Interviewer: The target is a CBO0543 family protein from Bacillaceae: MTFAITLFAMSWSFYILFADKSKLPFFLSTVYFGMIVALMSDLFMHVVELWKFNIENRLHIFIARWLTSWGVYFVIMYLFLQWLPKERSLSSIFKYLFYWTTFSIIAEWLFVRMGWFIHLKWWNLFHSYWADWVLYSIFYLHYKWIEKKRNN

The starting minibinder is: SLMLELARDLLNYTESQVKRIVPPGSPEYKIMMDAINFLREKVDEALAHPSPEDKYVVAAVLIVSFIILGEVELLQ

Backbone model:
């Protein structure tokens, strides 16, 4: 439980420090899409149980998921969109997705090491690595589609 | 700068936890204290001579303190 509050505070500190707040209207739909995907992923884990937070109290789990969604996922998605390379070549985007995926895997490894996050059954960091590649690719494509619609 | 002052306070708290939990003379103690002292110097320099780069100092303090406090928790 304490780690979720700490992550919430840290994420919003990064938002205060680095986010260009004027871009909020342009990012919001893709940010909400990312938050929805994260929450649906958590819902699926109630059935397939491939990973979980190390929290036993049901109310604390619920609160932690809301703090993670409105903190970590909101801010990460916002900064991911904000720092997209201005050159949208395949090479530049591939490198950008690699950097964000690597950051996410390092963060996940740290959470597992600290005992805040648990891999279950056959799930490991290798599976998380490819899942993160897919997710960041989908988020970029969603934002690209939104940009195209705004221009039309 | 309020964020720099909060960063300094976070370093002081982190230092207190290291001193309370981590064995003095261990390699871990030296590494953690060296990181804290280095960042304290950077925060103090930033408070004396404000610049746009101060946000990176604050971010470094947040990241390093988070990692150190996590490691200290594992030792308890």
């Amino acid at each position: 439980m304490t780690f979720a509050i700490t992550l919430f505070a840290m994420s919003w500190s990064f938002y205060i420090l680095f986010a260009d707040k004027s871009k909020l209207p342009f990012f919001l739909s893709t940010v909400y899409f990312g938050m929805i995907v994260a929450l649906m992923s958590d819902l699926f884990m109630h059935v397939v149980e491939l990973w979980k937070f190390n929290i036993e109290n049901r109310l604390h789990i619920f609160i932690a998921r809301w703090l993670t969604s409105w903190g970590v996922y909101f801010v990460i998605m916002y900064l991911f969109l904000q720092w997209l390379p201005k050159e949208r070549s395949l090479s530049s985007i591939f490198k950008y997705l690699f950097y964000w995926t690597t950051f996410s895997i390092i963060a996940e490894w740290l959470f597992v090491r600290m005992g805040w996050f648990i891999h279950l059954k056959w799930w490991n960091l290798f599976h998380s690595y490819w899942a993160d590649w897919v997710l960041y690719s989908i988020f970029y494509l969603h934002y690209k589609w939104i940009e195209k619609k705004r221009n039309n | 700068s309020l964020m720099l002052e909060l960063a300094r306070d976070l370093l002081n708290y982190t230092e207190s936890q290291v001193k309370r939990i981590v064995p003095p003379g261990s390699p871990e103690y030296k590494i953690m204290m060296d990181a804290i002292n280095f960042l304290r110097e950077k925060v103090d320099e930033a408070l004396a001579h404000p610049s746009p780069e101060d946000k990176y100092v604050v971010a470094a303090v947040l990241i390093v303190s988070f990692i150190i406090l996590g490691e200290v928790e594992l030792l308890q």

Designer: All structures and outcomes here are computed predictions, untested by experiment.

Interviewer: What do L62Y and F66V do in the binder's third helix?

Designer: The design ranks far worse. L62 originally rests against target F14, while F66 reaches target T6, L7, M10, L110, F111 and W116. The variant has no reliable placement. Valine may be too small for that broad patch, though the tyrosine could also contribute.

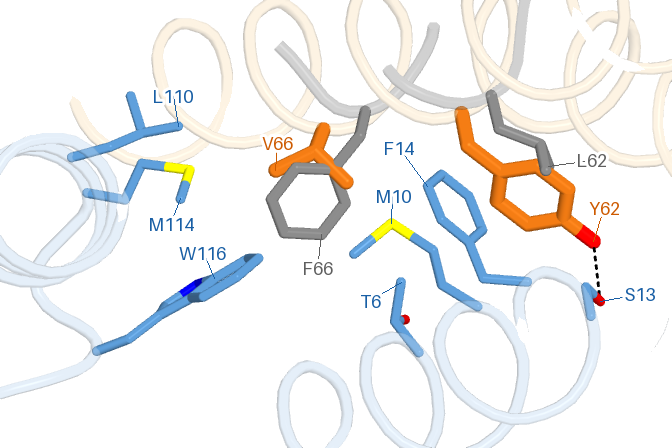
F66V and L62Y near target M10, F14 and W116, with old side chains gray, new ones orange and target residues blue. In every panel, a dashed line is a polar contact in that particular model; the text goes by what most predictions agree on, which may be fewer bonds.

Interviewer: And I63V with L74F, on the same helix?

Designer: Predicted affinity is lower. In the incumbent, I63 meets target M10 and F14, and L74 meets target R113 and M114. One side chain shrinks and the other grows, but the new binding arrangement is too uncertain to show which matters.

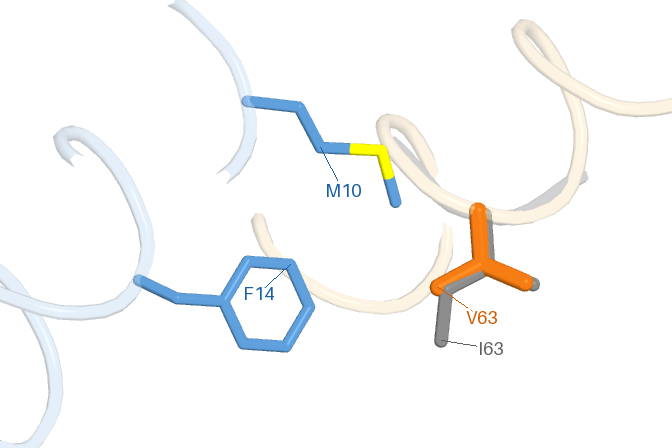
I63V beside target M10 and F14.

Interviewer: What about K55L and F66M?

Designer: That ranks far worse. K55, early in helix 3, lies against target L17 and F18. Leucine removes its charge, while methionine removes the ring at 66. The new contacts are unclear, but a flexible chain may fill F66's site poorly.

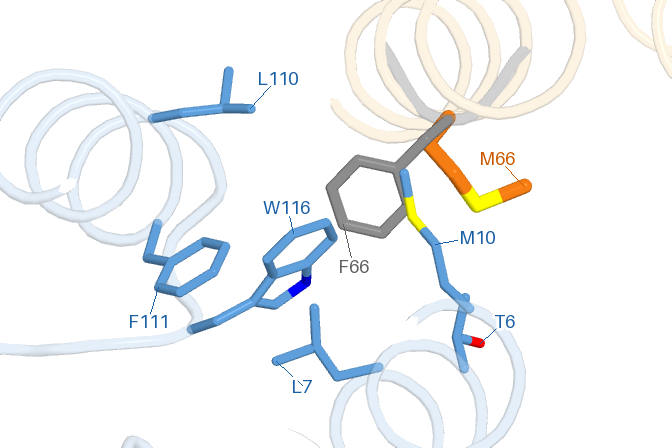
F66M overlaid on the earlier pose, near target L7, M10, F111 and W116.

Interviewer: How do Y56W and L62Q fare?

Designer: They rank far better, and this design becomes the incumbent. Tryptophan keeps tyrosine's contact with target F18, using a larger ring system. Where leucine touches target F14, glutamine meets target M10 and hydrogen-bonds to S13, a polar spot among greasy neighbours. Either helix 3 swap could explain the gain.

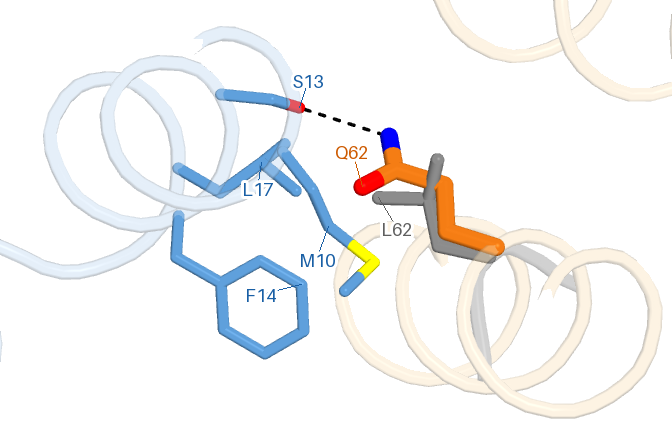
L62Q among target M10, S13, F14 and L17.

Interviewer: From there, A59T and Q62R?

Designer: Predicted affinity is much lower. A59, on helix 3, nestles against target F14 and F18. Branched threonine may crowd them, and arginine may be too long to reproduce Q62's bond to target S13. Without a dependable pose, both ideas remain guesses.

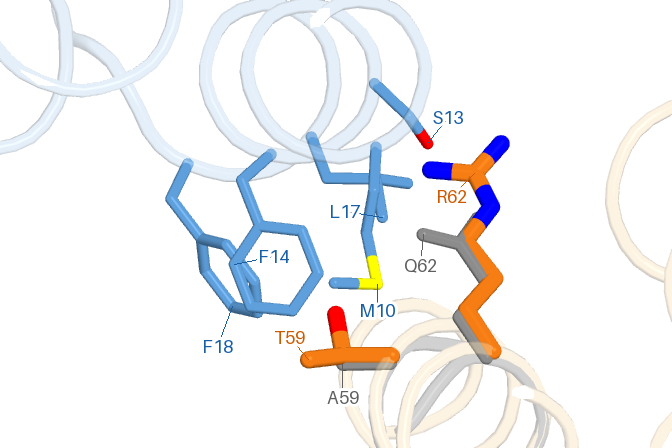
Q62R and A59T overlaid on the earlier pose, near target S13, F14 and F18.

Interviewer: What happens with F66Y and E71K?

Designer: The pair ranks far worse. Tyrosine keeps the ring's contacts and adds target F3, including a backbone hydrogen bond. Further along helix 3, lysine loses E71's salt bridge to target R113 and only grazes M114. Charge reversal is a plausible cause, although burying tyrosine's hydroxyl could also cost something.

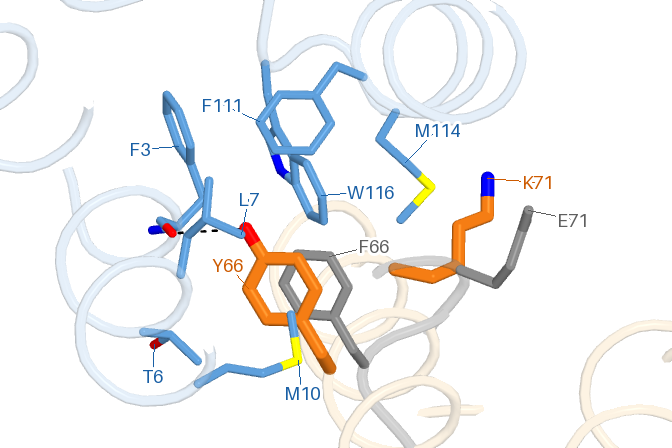
F66Y and E71K with target F3, M10, M114 and W116.

Interviewer: And E53D with W56Y?

Designer: This one ranks far below the incumbent. E53, on helix 3, has no lasting target contact, while W56 leans on target F18. The variant cannot be placed with confidence. The smaller ring may matter, but so may aspartate's weaker preference for helices.

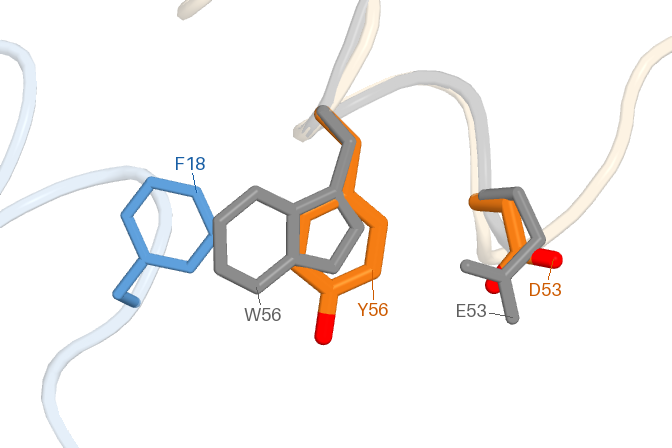
W56Y and E53D overlaid on the earlier pose, with target F18.

Interviewer: What do L69G and L74K give?

Designer: Higher predicted affinity, so both carry forward. Position 69 in helix 3 makes no consistent target contact either way. Lysine keeps leucine's packing against target M114 and adds a hydrogen bond to the backbone of target R113. That bond may outweigh having two positive charges close together.

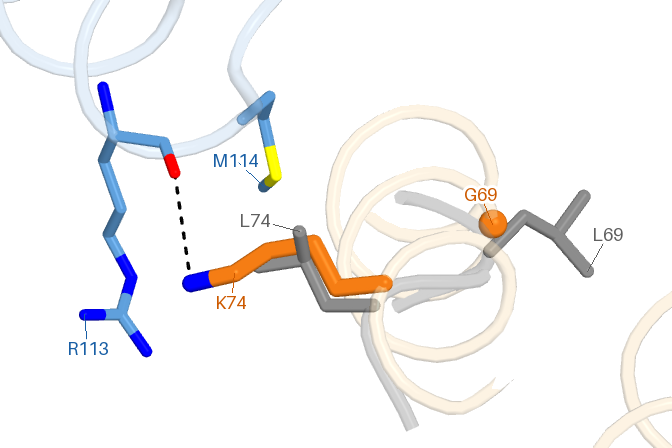
L74K and L69G with target R113 and M114.

Interviewer: How about L6R in helix 1 and V58I in helix 3?

Designer: The ranking is essentially unchanged, and the incumbent stays. Neither residue at 6 engages the target steadily, and isoleucine touches target L17 just as valine does. Binder K74 picks up packing against target R113, without evident benefit.

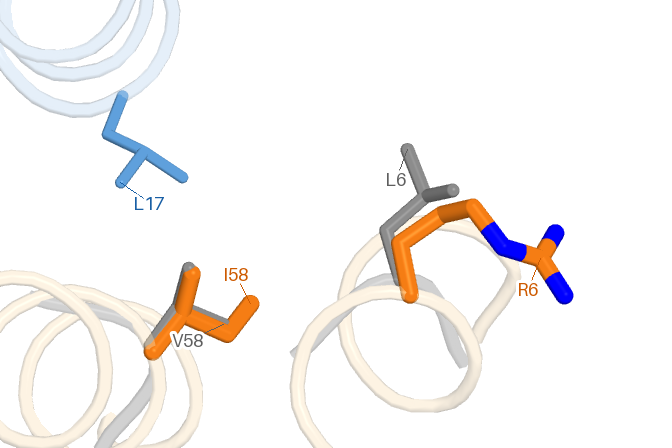
V58I and L6R with target L17.

Interviewer: And V58I paired with E45A in helix 2?

Designer: That ranks better and becomes the incumbent. Position 58 still meets target L17, and 45 has no stable target contact before or after, so the contacts don't explain the gain. Alanine might favor the helix, but its effect is not isolated.

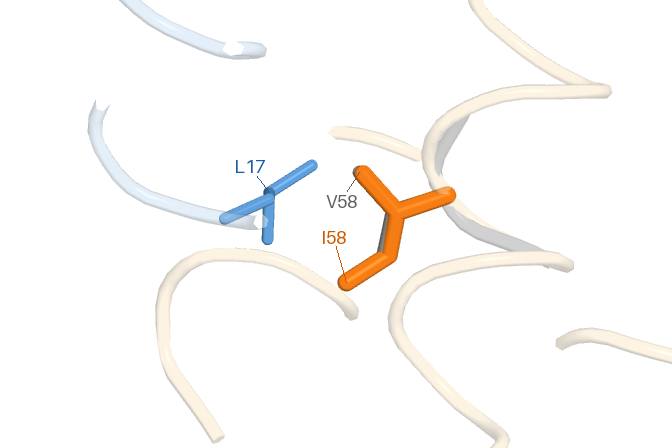
V58I beside target L17.

Interviewer: What about E73K and K74P, near the end of helix 3?

Designer: The design ranks worse. E73's hydrogen bond to target W116 disappears, as do K74's contacts with target R113 and M114. Neither replacement holds a target contact. Lysine's side chain cannot accept a hydrogen bond, and proline may distort the helix.

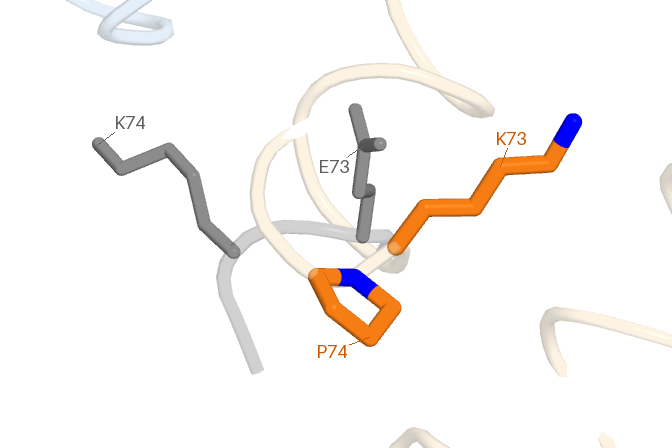
K74P and E73K, with the old binder overlaid on the new pose and no target residue near enough to draw.

Interviewer: M3F and K55R?

Designer: Predicted affinity is about level, so neither is kept. In helix 1, position 3 trades target L17 for I16. Arginine preserves lysine's packing against target L17 and F18 and adds a hydrogen bond to the L17 backbone. An extra bond need not bring a net gain.

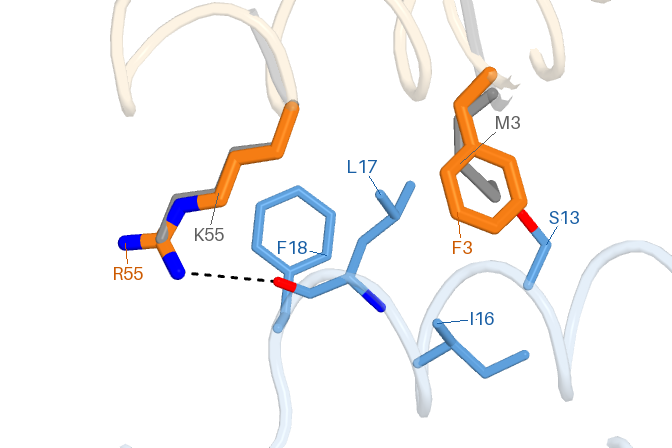
K55R and M3F near target I16, L17 and F18.

Interviewer: How does K55E with I58Q compare?

Designer: It ranks far worse. Both incumbent residues cover target L17, and K55 also reaches target F18. No trustworthy pose emerges, but glutamate and glutamine offer less hydrocarbon surface, which may suit this oily patch poorly.

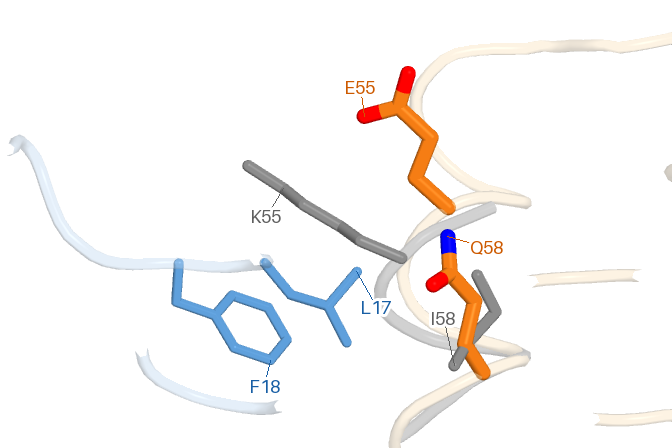
K55E and I58Q overlaid on the earlier pose, beside target L17 and F18.

Interviewer: What if W56Y and Q62L restore those starting residues?

Designer: Predicted affinity is lower. Tyrosine still touches target F18, and leucine keeps glutamine's contacts with target M10 and F14, but the hydrogen bond to S13 is gone. That suggests the bond is useful, though the smaller ring at 56 could share responsibility.

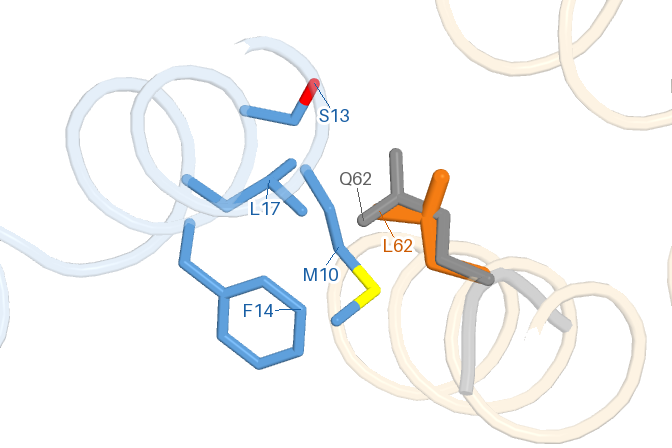
Q62L among target M10, S13, F14 and L17.

Interviewer: And W56F with F66I?

Designer: Those swaps rank far worse. Position 56 stays against target F18. Isoleucine at 66 retains target T6, M10 and W116 but loses L7 and F111. Binder Q62, E71 and E73 also lose their respective contacts with target F14, M114 and W116, suggesting that the smaller side chains unsettle the wider interface.

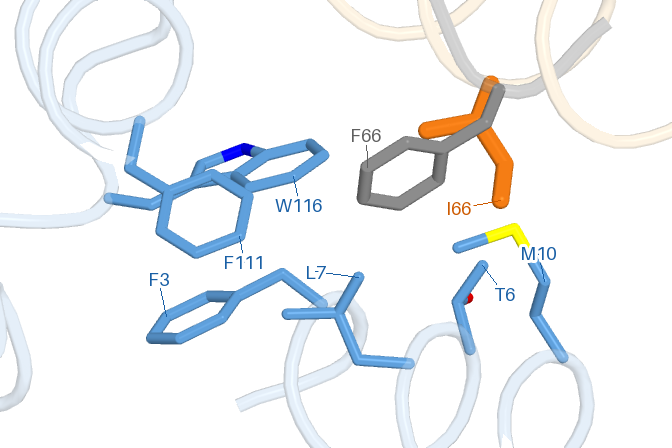
F66I near target T6, L7, M10, F111 and W116.

Interviewer: What comes of Q62S and E71N?

Designer: Much lower predicted affinity. Serine may be too short to make Q62's bond to target S13, and neutral asparagine cannot replace E71's salt bridge to target R113. The variant's placement is uncertain, so this explanation rests on the incumbent's contacts.

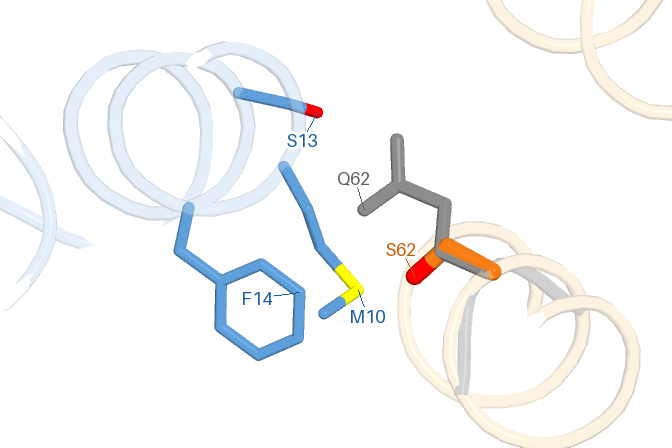
Q62S overlaid on the earlier pose, near target M10, S13 and F14.

Interviewer: And A59M with E71F?

Designer: The design ranks far worse. Methionine keeps alanine's contacts with target F14 and F18. Phenylalanine gives up the salt bridge to target R113 and merely brushes M114. Binder E73 also loses its bond to target W116, and K74 its packing against target M114. The missing charge or the added bulk may shift the helix.

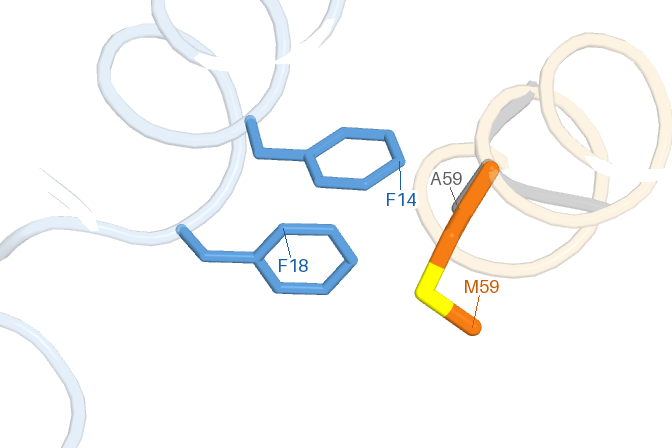
A59M beside target F14 and F18.

Interviewer: Which design is best overall?

Designer: The one carrying E45A, Y56W, V58I, L62Q, L69G and L74K. It ranks far better than the start and has a confidently predicted interface: SLMLELARDLLNYTESQVKRIVPPGSPEYKIMMDAINFLREKVDAALAHPSPEDKWVIAAVQIVSFIIGGEVEKLQ

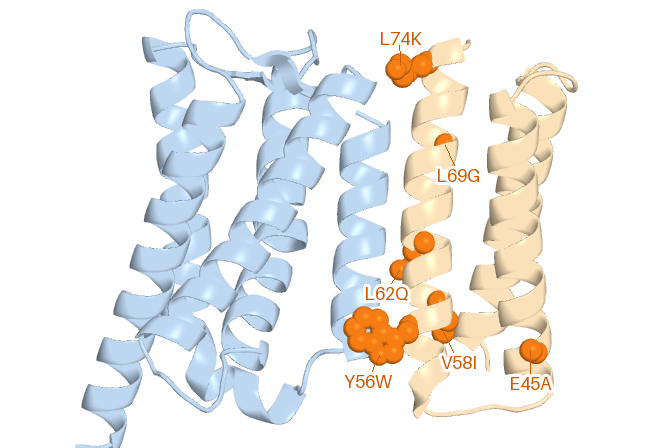
The final complex, with the target pale blue, the binder pale orange and side chains that differ from the start as orange spheres.

Interviewer: What does this target want from a binder?

Designer: The predictions favor a largely hydrophobic helix face with a few well-placed polar groups. Binder F66 supplies an aromatic ring for target T6, L7, M10, F111 and W116. Around target F14, L17 and F18, the favored binder has tryptophan at 56, small alanine at 59, lysine or arginine at 55, and hydrophobic side chains at 3, 58 and 63.

For polar contacts, they favor glutamine at 62 for target S13, glutamates at 71 and 73 for target R113 and W116, and lysine at 74 for the R113 backbone.

They argue against replacing F66, removing the negative charge at 71, enlarging 59, making the 55 and 58 patch more polar, or putting proline at 74. Because the swaps come in pairs, each single-position preference remains an inference.